Residue replacements in a nanobody against a DUF5615 protein

The target was a DUF5615 domain-containing protein from Planctomycetota, possibly just one domain of it: MRFIVDQPVSRKIARILRDAGHDAVHAAELGLATAADEGILDHASRDDRIIITQDADFGTLLAFSNRQYPSVILFRMTNGDPLVQGEILMSILDTVRPSLDAGAIVVIGDRMVRLRRLPIRKPRK

The starting nanobody, numbered sequentially along its chain, was: EVQLVESGGGLVQPGGSLRLSCAASGGTLSNAEIGWFRQAPGKEREFVAAIDQAEGATAYADSVKGRFTISADNSKNTAYLQMNSLKPEDTAVYYCAKLNSDNEFDWGQGTLVTVSS

Modelled complex:
Amino acid sequence: MRFIVDQPVSRKIARILRDAGHDAVHAAELGLATAADEGILDHASRDDRIIITQDADFGTLLAFSNRQYPSVILFRMTNGDPLVQGEILMSILDTVRPSLDAGAIVVIGDRMVRLRRLPIRKPRK
Amino acid sequence: EVQLVESGGGLVQPGGSLRLSCAASGGTLSNAEIGWFRQAPGKEREFVAAIDQAEGATAYADSVKGRFTISADNSKNTAYLQMNSLKPEDTAVYYCAKLNSDNEFDWGQGTLVTVSS
């Protein structure tokens, strides 16, 4: 799988994914550390990357932008330890992969993983 | 079913300000995901701003960032769009939308904003 890890998320998450055989980059490695949210979304979409972030604003932007891609993994955990975040991510990745491939927002919280399909369905005429 | 009614549109000069309101009935905006869209004549409806109250998140289109602010007042069951530094290209019908449990938008009727000398 191909990933971009957003600046606030530890570079260790990108390394954990690379060590597991995935193509993962950190936003700082691409000169995107201060890029606007839409710039990161556009880059991830062009390069077929799943965004990993802890910024809920990405989820809100995707839901309201009528986009199917990129898919987003959103960390919403009180424990910010990147080793804990990485362990949980790796434990669920195979389960959520079909949804991430089809376009989704996957939210990793303290008690559960939530999933929202993209794009938001248009109302019937 | 939630009904949404937009208000506050009108005619304003470039550089001016307006505040749009989106009043909800038949349901609550508490913990809701609410957004504003706009549609200029001959164009597709485009995203403007959104708030996810449960997550405490906001998002803005690049074209309005720094000029527009979305907010909500749960005691009045109303969402707002504060529009500052208005430009002629902001002229459009503005729609309020709520994301429902079926992963669809519930839409308001729209309010017209005209920015012109």

Every structure and every effect on binding described here came from computation, not experiment.

The first round made p.Ala59Ser+p.Asp102Thr in the binder. Ala59, in CDR2, had rested against the target's Thr60 and Leu61, while Asp102, in CDR3, had only grazed its Arg121. Predicted binding went sharply downward, and the starting design remained the parent, the best so far. The variant could not be placed reliably on the target. A hydroxyl may have been unwelcome beside the nonpolar Leu61, but either replacement could have been responsible.

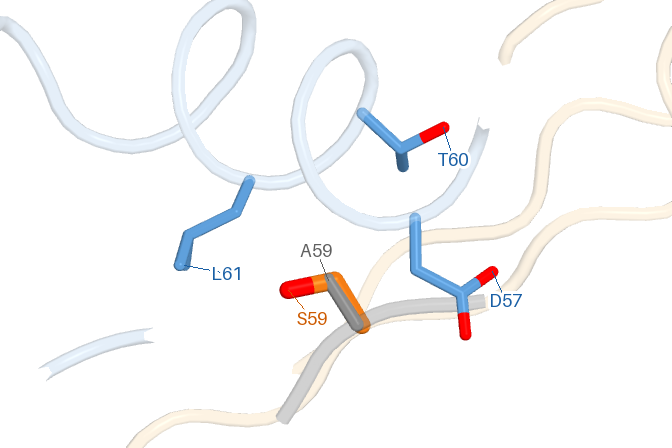
The p.Ala59Ser site with target Asp57, Thr60 and Leu61; in the close-ups the old side chain is gray, the new one orange and the target's residues blue. Each close-up shows one of several predicted models, with close polar atoms joined by dashes; the text follows the consensus of the predictions, so the two can differ.

Next came p.Gly35Ser+p.Glu55Gln. Gly35, in CDR1, had brushed the target's Phe64. Glu55, in CDR2, had formed salt bridges with target Arg76 and Arg114 and a backbone hydrogen bond to Arg76. With this pair present, modelled binding appeared greatly diminished, and the parent stayed. No trustworthy pose emerged. Glutamine lacks the charge those bridges need, and serine takes up room that glycine leaves free, so both were plausible causes.

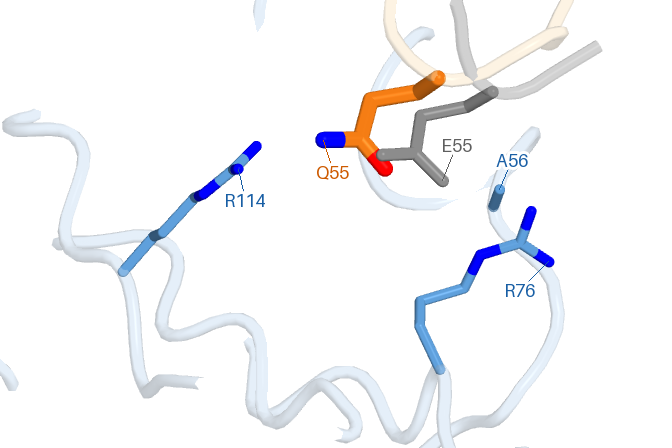
The p.Glu55Gln site with target Ala56, Arg76 and Arg114.

The third round tried p.Ile34Val+p.Asp52Gly. Ile34, in CDR1, had made slight contact with target Phe64, as had Asp52, in CDR2, with target Thr60. The variant was predicted to bind far worse and was dropped. Its position on the target was uncertain, and such faint original contacts did not explain the loss. A change in the nanobody's own packing or loop shape was possible.

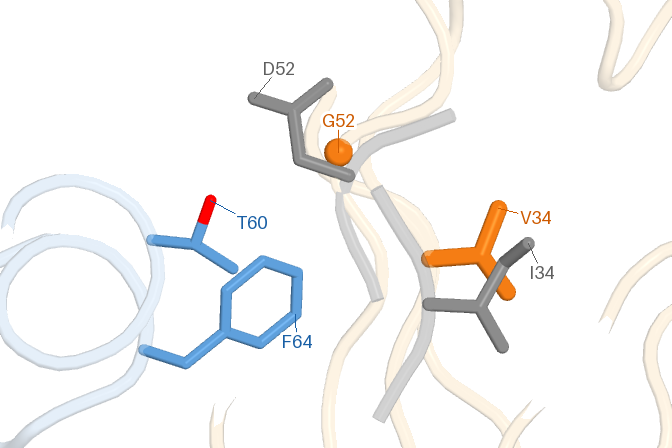
The p.Ile34Val+p.Asp52Gly sites with target Thr60 and Phe64.

The single replacement p.Ala57His altered a CDR2 residue that had lain against Ala56 and Asp57 at the start of a target helix. Its computed effect on binding was strongly unfavorable, so it was not kept. No convincing complex formed in the model, suggesting that a histidine ring was too bulky for so close an approach.

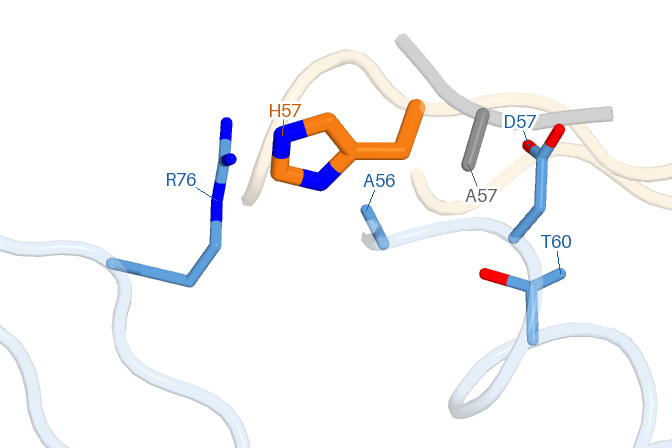
The p.Ala57His site with target Ala56, Asp57, Thr60 and Arg76.

In CDR3, p.Leu99Ile changed a side chain that had leaned on the target's Ile120. The predicted result was an improvement in binding, and this variant became the parent. Ile99 reached both Ile120 and Phe64 of the target, and the binder's Phe105 gained a backbone-to-backbone hydrogen bond with target Arg121. Isoleucine is the same size as leucine but branches nearer the backbone, a shape that probably fitted better between the two hydrophobic residues.

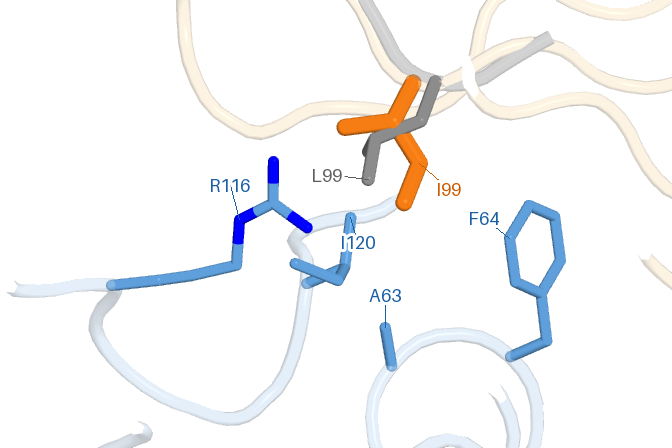
The p.Leu99Ile site with target Ala63, Phe64, Arg116 and Ile120.

The sixth round made p.Glu33Met in CDR1, where the glutamate had lain against target Phe64 and formed a salt bridge with target Arg116. Predicted binding moved in neither direction to speak of, and the parent was retained. Met33 gave up the bridge but spread along the target helix over Thr60, Ala63 and Phe64. The added nonpolar contact seemed roughly to repay the lost charge pair.

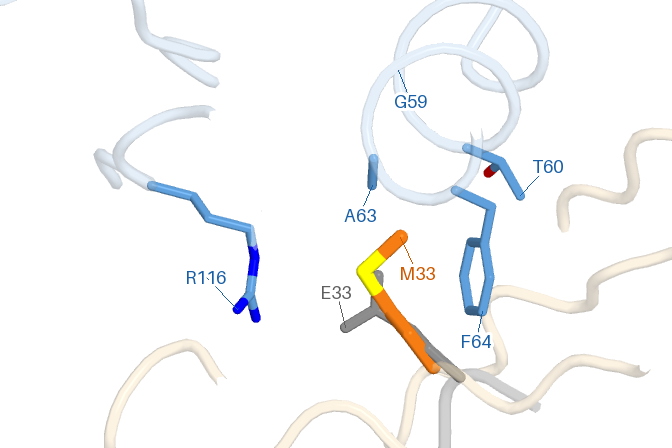
The p.Glu33Met site with target Gly59, Thr60, Ala63, Phe64 and Arg116.

Then p.Thr58Asp replaced a CDR2 residue that had made a backbone hydrogen bond to the target's Asp57. In its presence, modelled binding appeared essentially unaffected, and it was not adopted. The bond survived, although Asp58 put a negative charge near that target aspartate. A bond through the backbone can tolerate a new side chain, and the repulsion was apparently mild.

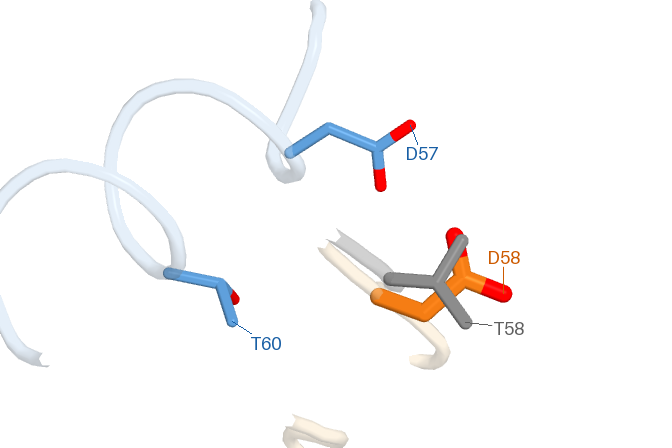
The p.Thr58Asp site with target Asp57 and Thr60.

The eighth round combined p.Glu33Met+p.Ala57Gly. In the parent, Glu33 still contacted target Phe64 and Arg116, and Ala57 still sat against target Ala56 and Asp57. With both made, the binder was predicted to bind better, and the pair was carried forward. Met33 met the target's Thr60, Ala63, Phe64 and Arg116, while Gly57 only skimmed its Ala56, Asp57 and Thr60. The binder's Glu55 gained contact with target Leu74 and Val107. Since methionine alone had been neutral, the gain probably needed the glycine, by itself or in partnership. Removing a methyl group may have let CDR2 settle closer, consistent with the result for histidine.

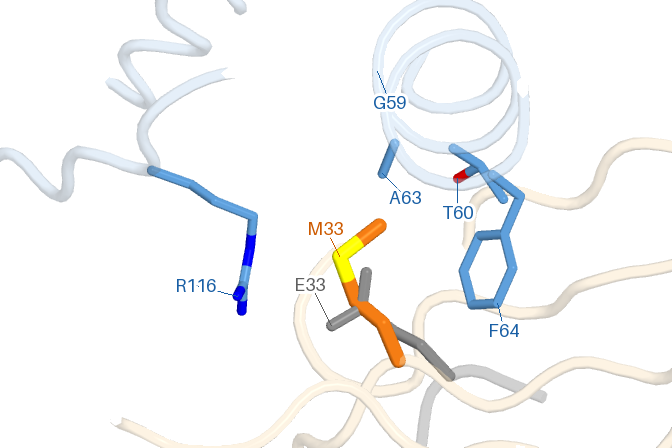
The p.Glu33Met site with target Gly59, Thr60, Ala63, Phe64 and Arg116.

Next was p.Glu55Asp+p.Asn103Glu. Glu55 had bridged target Arg76 and Arg114 and touched Leu74 and Val107. Asn103, in CDR3, had hydrogen-bonded to the target backbone at Arg117 and Arg121. The computed effect on binding was about null, leaving the parent in place. The shorter Asp55 kept its contacts except for the Arg76 salt bridge. Glu103 lost the bond to Arg117, kept the one to Arg121, and lay against target Arg117 and Ile120. These gains and losses may have cancelled.

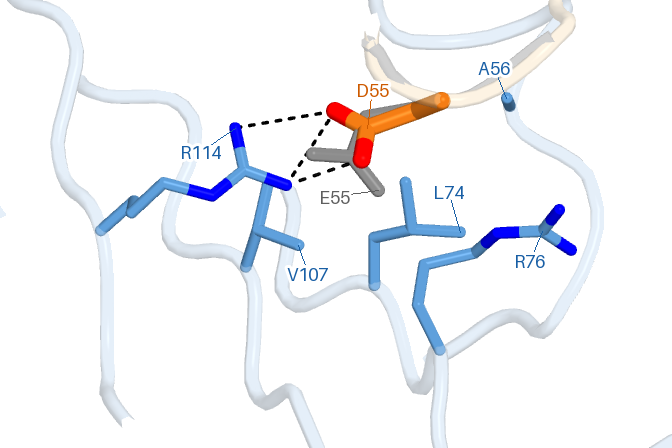
The p.Glu55Asp site with target Ala56, Leu74, Arg76, Val107 and Arg114.

The tenth round introduced p.Gly56Pro in CDR2, at a glycine that had just reached the target's Ala56. The modelled result was a loss of binding, and the glycine stayed. Pro56 brushed target Ala56 and Arg76, but the neighboring binder residue Glu55 lost contact with target Leu74. Proline restricts the backbone and probably disturbed the turn that positioned the glutamate.

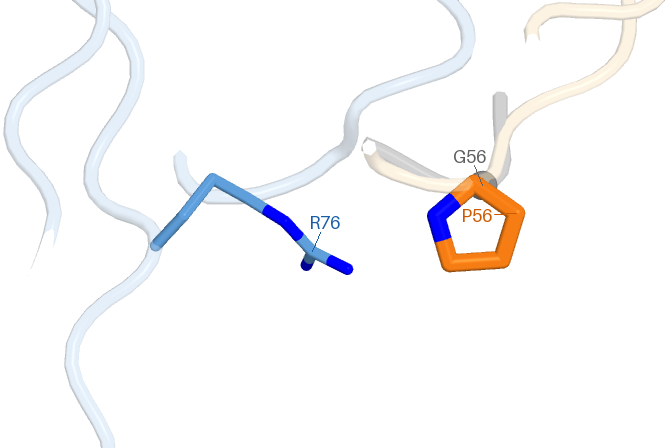
The p.Gly56Pro site with target Arg76.

Two CDR2 positions changed in p.Ala50Thr+p.Gly57Ser. Ala50 had sat against target Phe64, and Gly57 had lightly touched target Ala56, Asp57 and Thr60. Predicted binding went steeply downward, and the pair was discarded. There was no dependable pose to inspect. Both replacements added bulk and a hydroxyl close to the target helix, so crowding at either site was a reasonable guess.

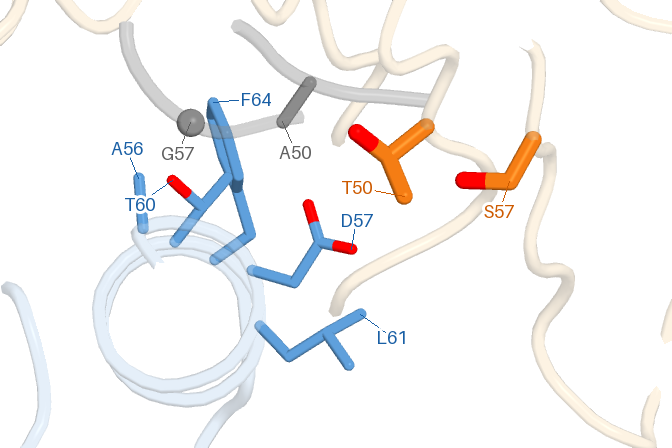
The p.Ala50Thr+p.Gly57Ser sites with target Ala56, Asp57, Thr60, Leu61 and Phe64.

The twelfth round returned to CDR3 with p.Glu104Ser+p.Phe105Tyr. Glu104 had lain along target Arg121 and Pro123, and Phe105 against target Phe64 and Ile120. Modelled binding appeared diminished, so the parent held. Ser104 made no lasting contact, and Tyr105 left Phe64 to sit against Ile120 and Pro123. The binder's Asn100 and Asn103 gained hydrogen bonds to target Arg116, but Asn103 lost its backbone bond to Arg121 and Glu55 its bridge to Arg76. The tyrosine hydroxyl may have suited the hydrophobic patch poorly, though shortening residue 104 could also have shifted the loop.

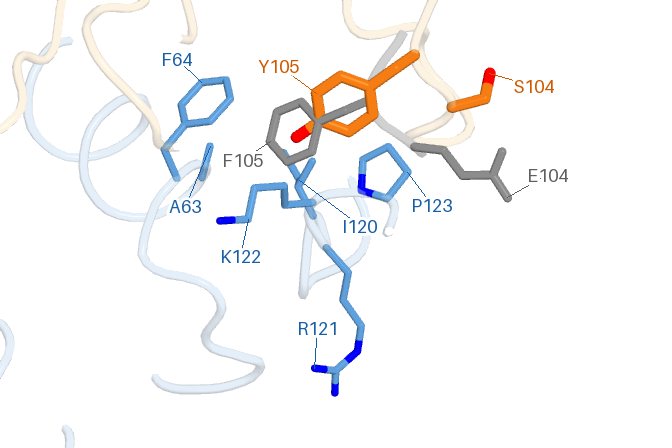
The p.Glu104Ser+p.Phe105Tyr sites with target Ala63, Phe64, Ile120, Arg121, Lys122 and Pro123.

Then came p.Asp52Gln+p.Thr58Ser in CDR2. Asp52 had grazed target Thr60, and Thr58 had made its backbone hydrogen bond to target Asp57. The binder was expected to bind worse with these, and neither was kept. Gln52 pressed more fully on Thr60, Ser58 preserved the bond, and the binder's Asn103 gained a hydrogen bond to target Arg116. However, Glu55 lost its salt bridge to target Arg76, so a shift of the loop may have outweighed the local gains.

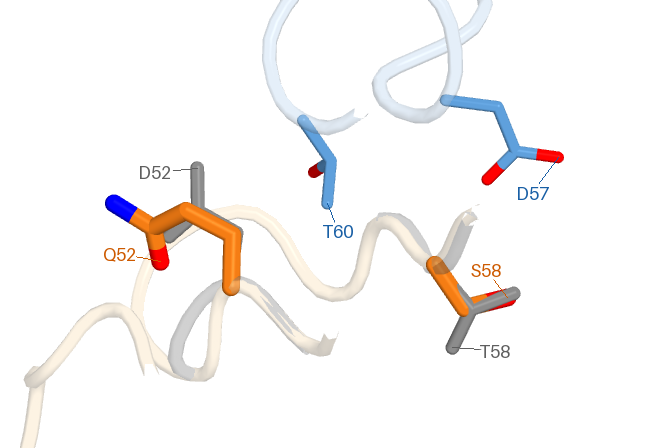
The p.Asp52Gln+p.Thr58Ser sites with target Asp57 and Thr60.

The fourteenth round made p.Ile51Gln+p.Asn103Asp. Ile51, in CDR2, had been in marginal contact with target Thr60, while Asn103 had bonded to the target backbone at Arg117 and Arg121. The computed effect on binding was favorable, and this variant became the parent. Gln51 remained marginal. Asp103 kept both hydrogen bonds, nestled against target Arg116 and Arg117, and formed a salt bridge with Arg116, which the binder's Ile99 now also touched. Aspartate adds charge while keeping asparagine's reach, whereas the longer glutamate had lost the Arg117 bond. That made it the likelier contributor, although neither replacement was tested alone.

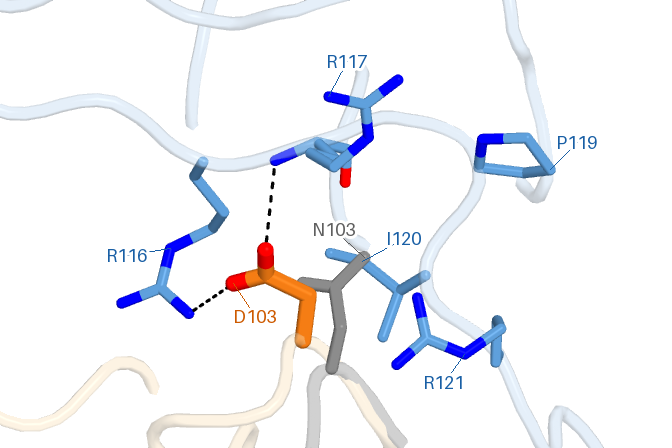
The p.Asn103Asp site with target Arg116, Arg117, Pro119, Ile120 and Arg121.

The replacement p.Gly35Thr gave a side chain to the CDR1 glycine at the edge of target Phe64. The predicted result was a large loss of binding, and it was set aside. Thr35 did contact Phe64 more fully, but the binder's Met33 lost target Ala63 and Arg116, and Glu55 lost target Leu74. The threonine probably acted as a wedge between the surfaces, as the earlier serine might have done.

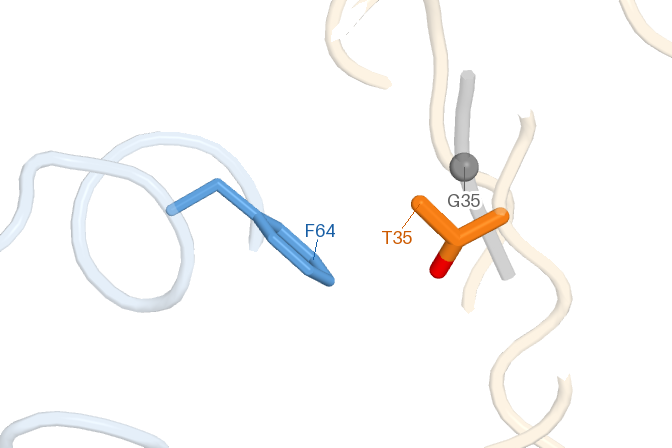
The p.Gly35Thr site with target Phe64.

The sixteenth round tried p.Ile34Gln+p.Gly35Arg, at two CDR1 residues that had each lightly touched target Phe64. Computed binding went far downward, and the parent was unchanged. The variant found no reliable placement. Arginine would fit poorly where even threonine seemed too large, and glutamine may have unsettled position 34, which usually points into a nanobody's core.

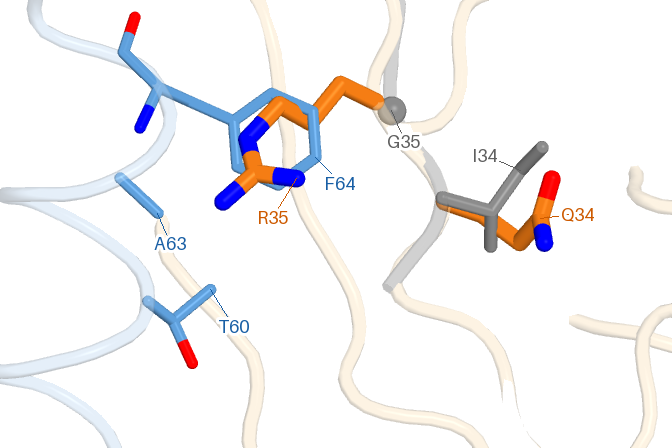
The p.Ile34Gln+p.Gly35Arg variant laid onto the parent's pose, with target Thr60, Ala63 and Phe64.

Another CDR2 pair was p.Asp52Thr+p.Glu55Asp. Asp52 had brushed target Thr60, while Glu55 had touched target Leu74 and bridged Arg76 and Arg114. In their presence, modelled binding appeared much diminished, and both were rejected. Thr52 hydrogen-bonded to Thr60, but Asp55 retained only the backbone bond to Arg76. In CDR3, Ile99 lost target Arg116, Asp103 lost its packing against Arg117, and Glu104 lost a salt bridge to Arg121. Asp55 had been tolerated in an earlier pair, so suspicion fell on Thr52 or the combination.

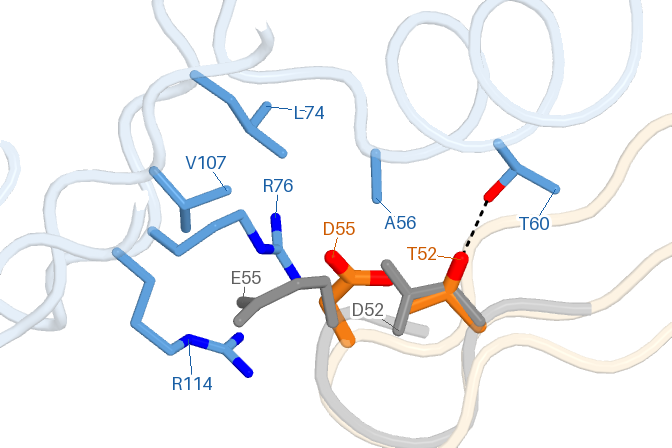
The p.Asp52Thr+p.Glu55Asp sites with target Ala56, Thr60, Leu74, Arg76, Val107 and Arg114.

The best design was therefore the one from the fourteenth round, carrying p.Glu33Met+p.Ile51Gln+p.Ala57Gly+p.Leu99Ile+p.Asn103Asp. It had a confidently modelled interface and was predicted to bind far better than the start. Its sequence was: EVQLVESGGGLVQPGGSLRLSCAASGGTLSNAMIGWFRQAPGKEREFVAAQDQAEGGTAYADSVKGRFTISADNSKNTAYLQMNSLKPEDTAVYYCAKINSDDEFDWGQGTLVTVSS

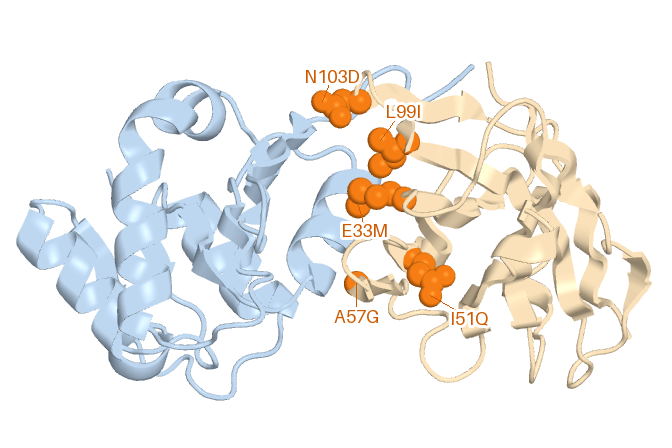
The whole final complex, with the target pale blue, the binder pale orange and the side chains that differ from the start as orange spheres.

Overall, the predictions favored a close-fitting nonpolar surface around the target's Phe64 and Ile120. The binder supplied it with Met33, framework Phe37 and Phe47, Ala50, Ile99 and Phe105, while Ala59 covered target Thr60 and Leu61. Around this patch they favored acidic binder side chains of suitable reach: Glu55 for target Arg76 and Arg114, Asp103 for Arg116, and Glu104 for Arg121 and Lys122. Backbone hydrogen bonds from CDR3 to target Arg121 and from Thr58 to target Asp57 also held the interface, as did framework Trp107 lying along the target's tail.

The predictions favored glycine at binder positions 35, 56 and 57, and the clearest things to avoid were bulk at 35 or 57 and proline at 56. Replacing Ile34 or Asp52, or adding a hydroxyl at 50, 59 or 105, also accompanied predicted losses, though only in paired replacements that left the cause uncertain.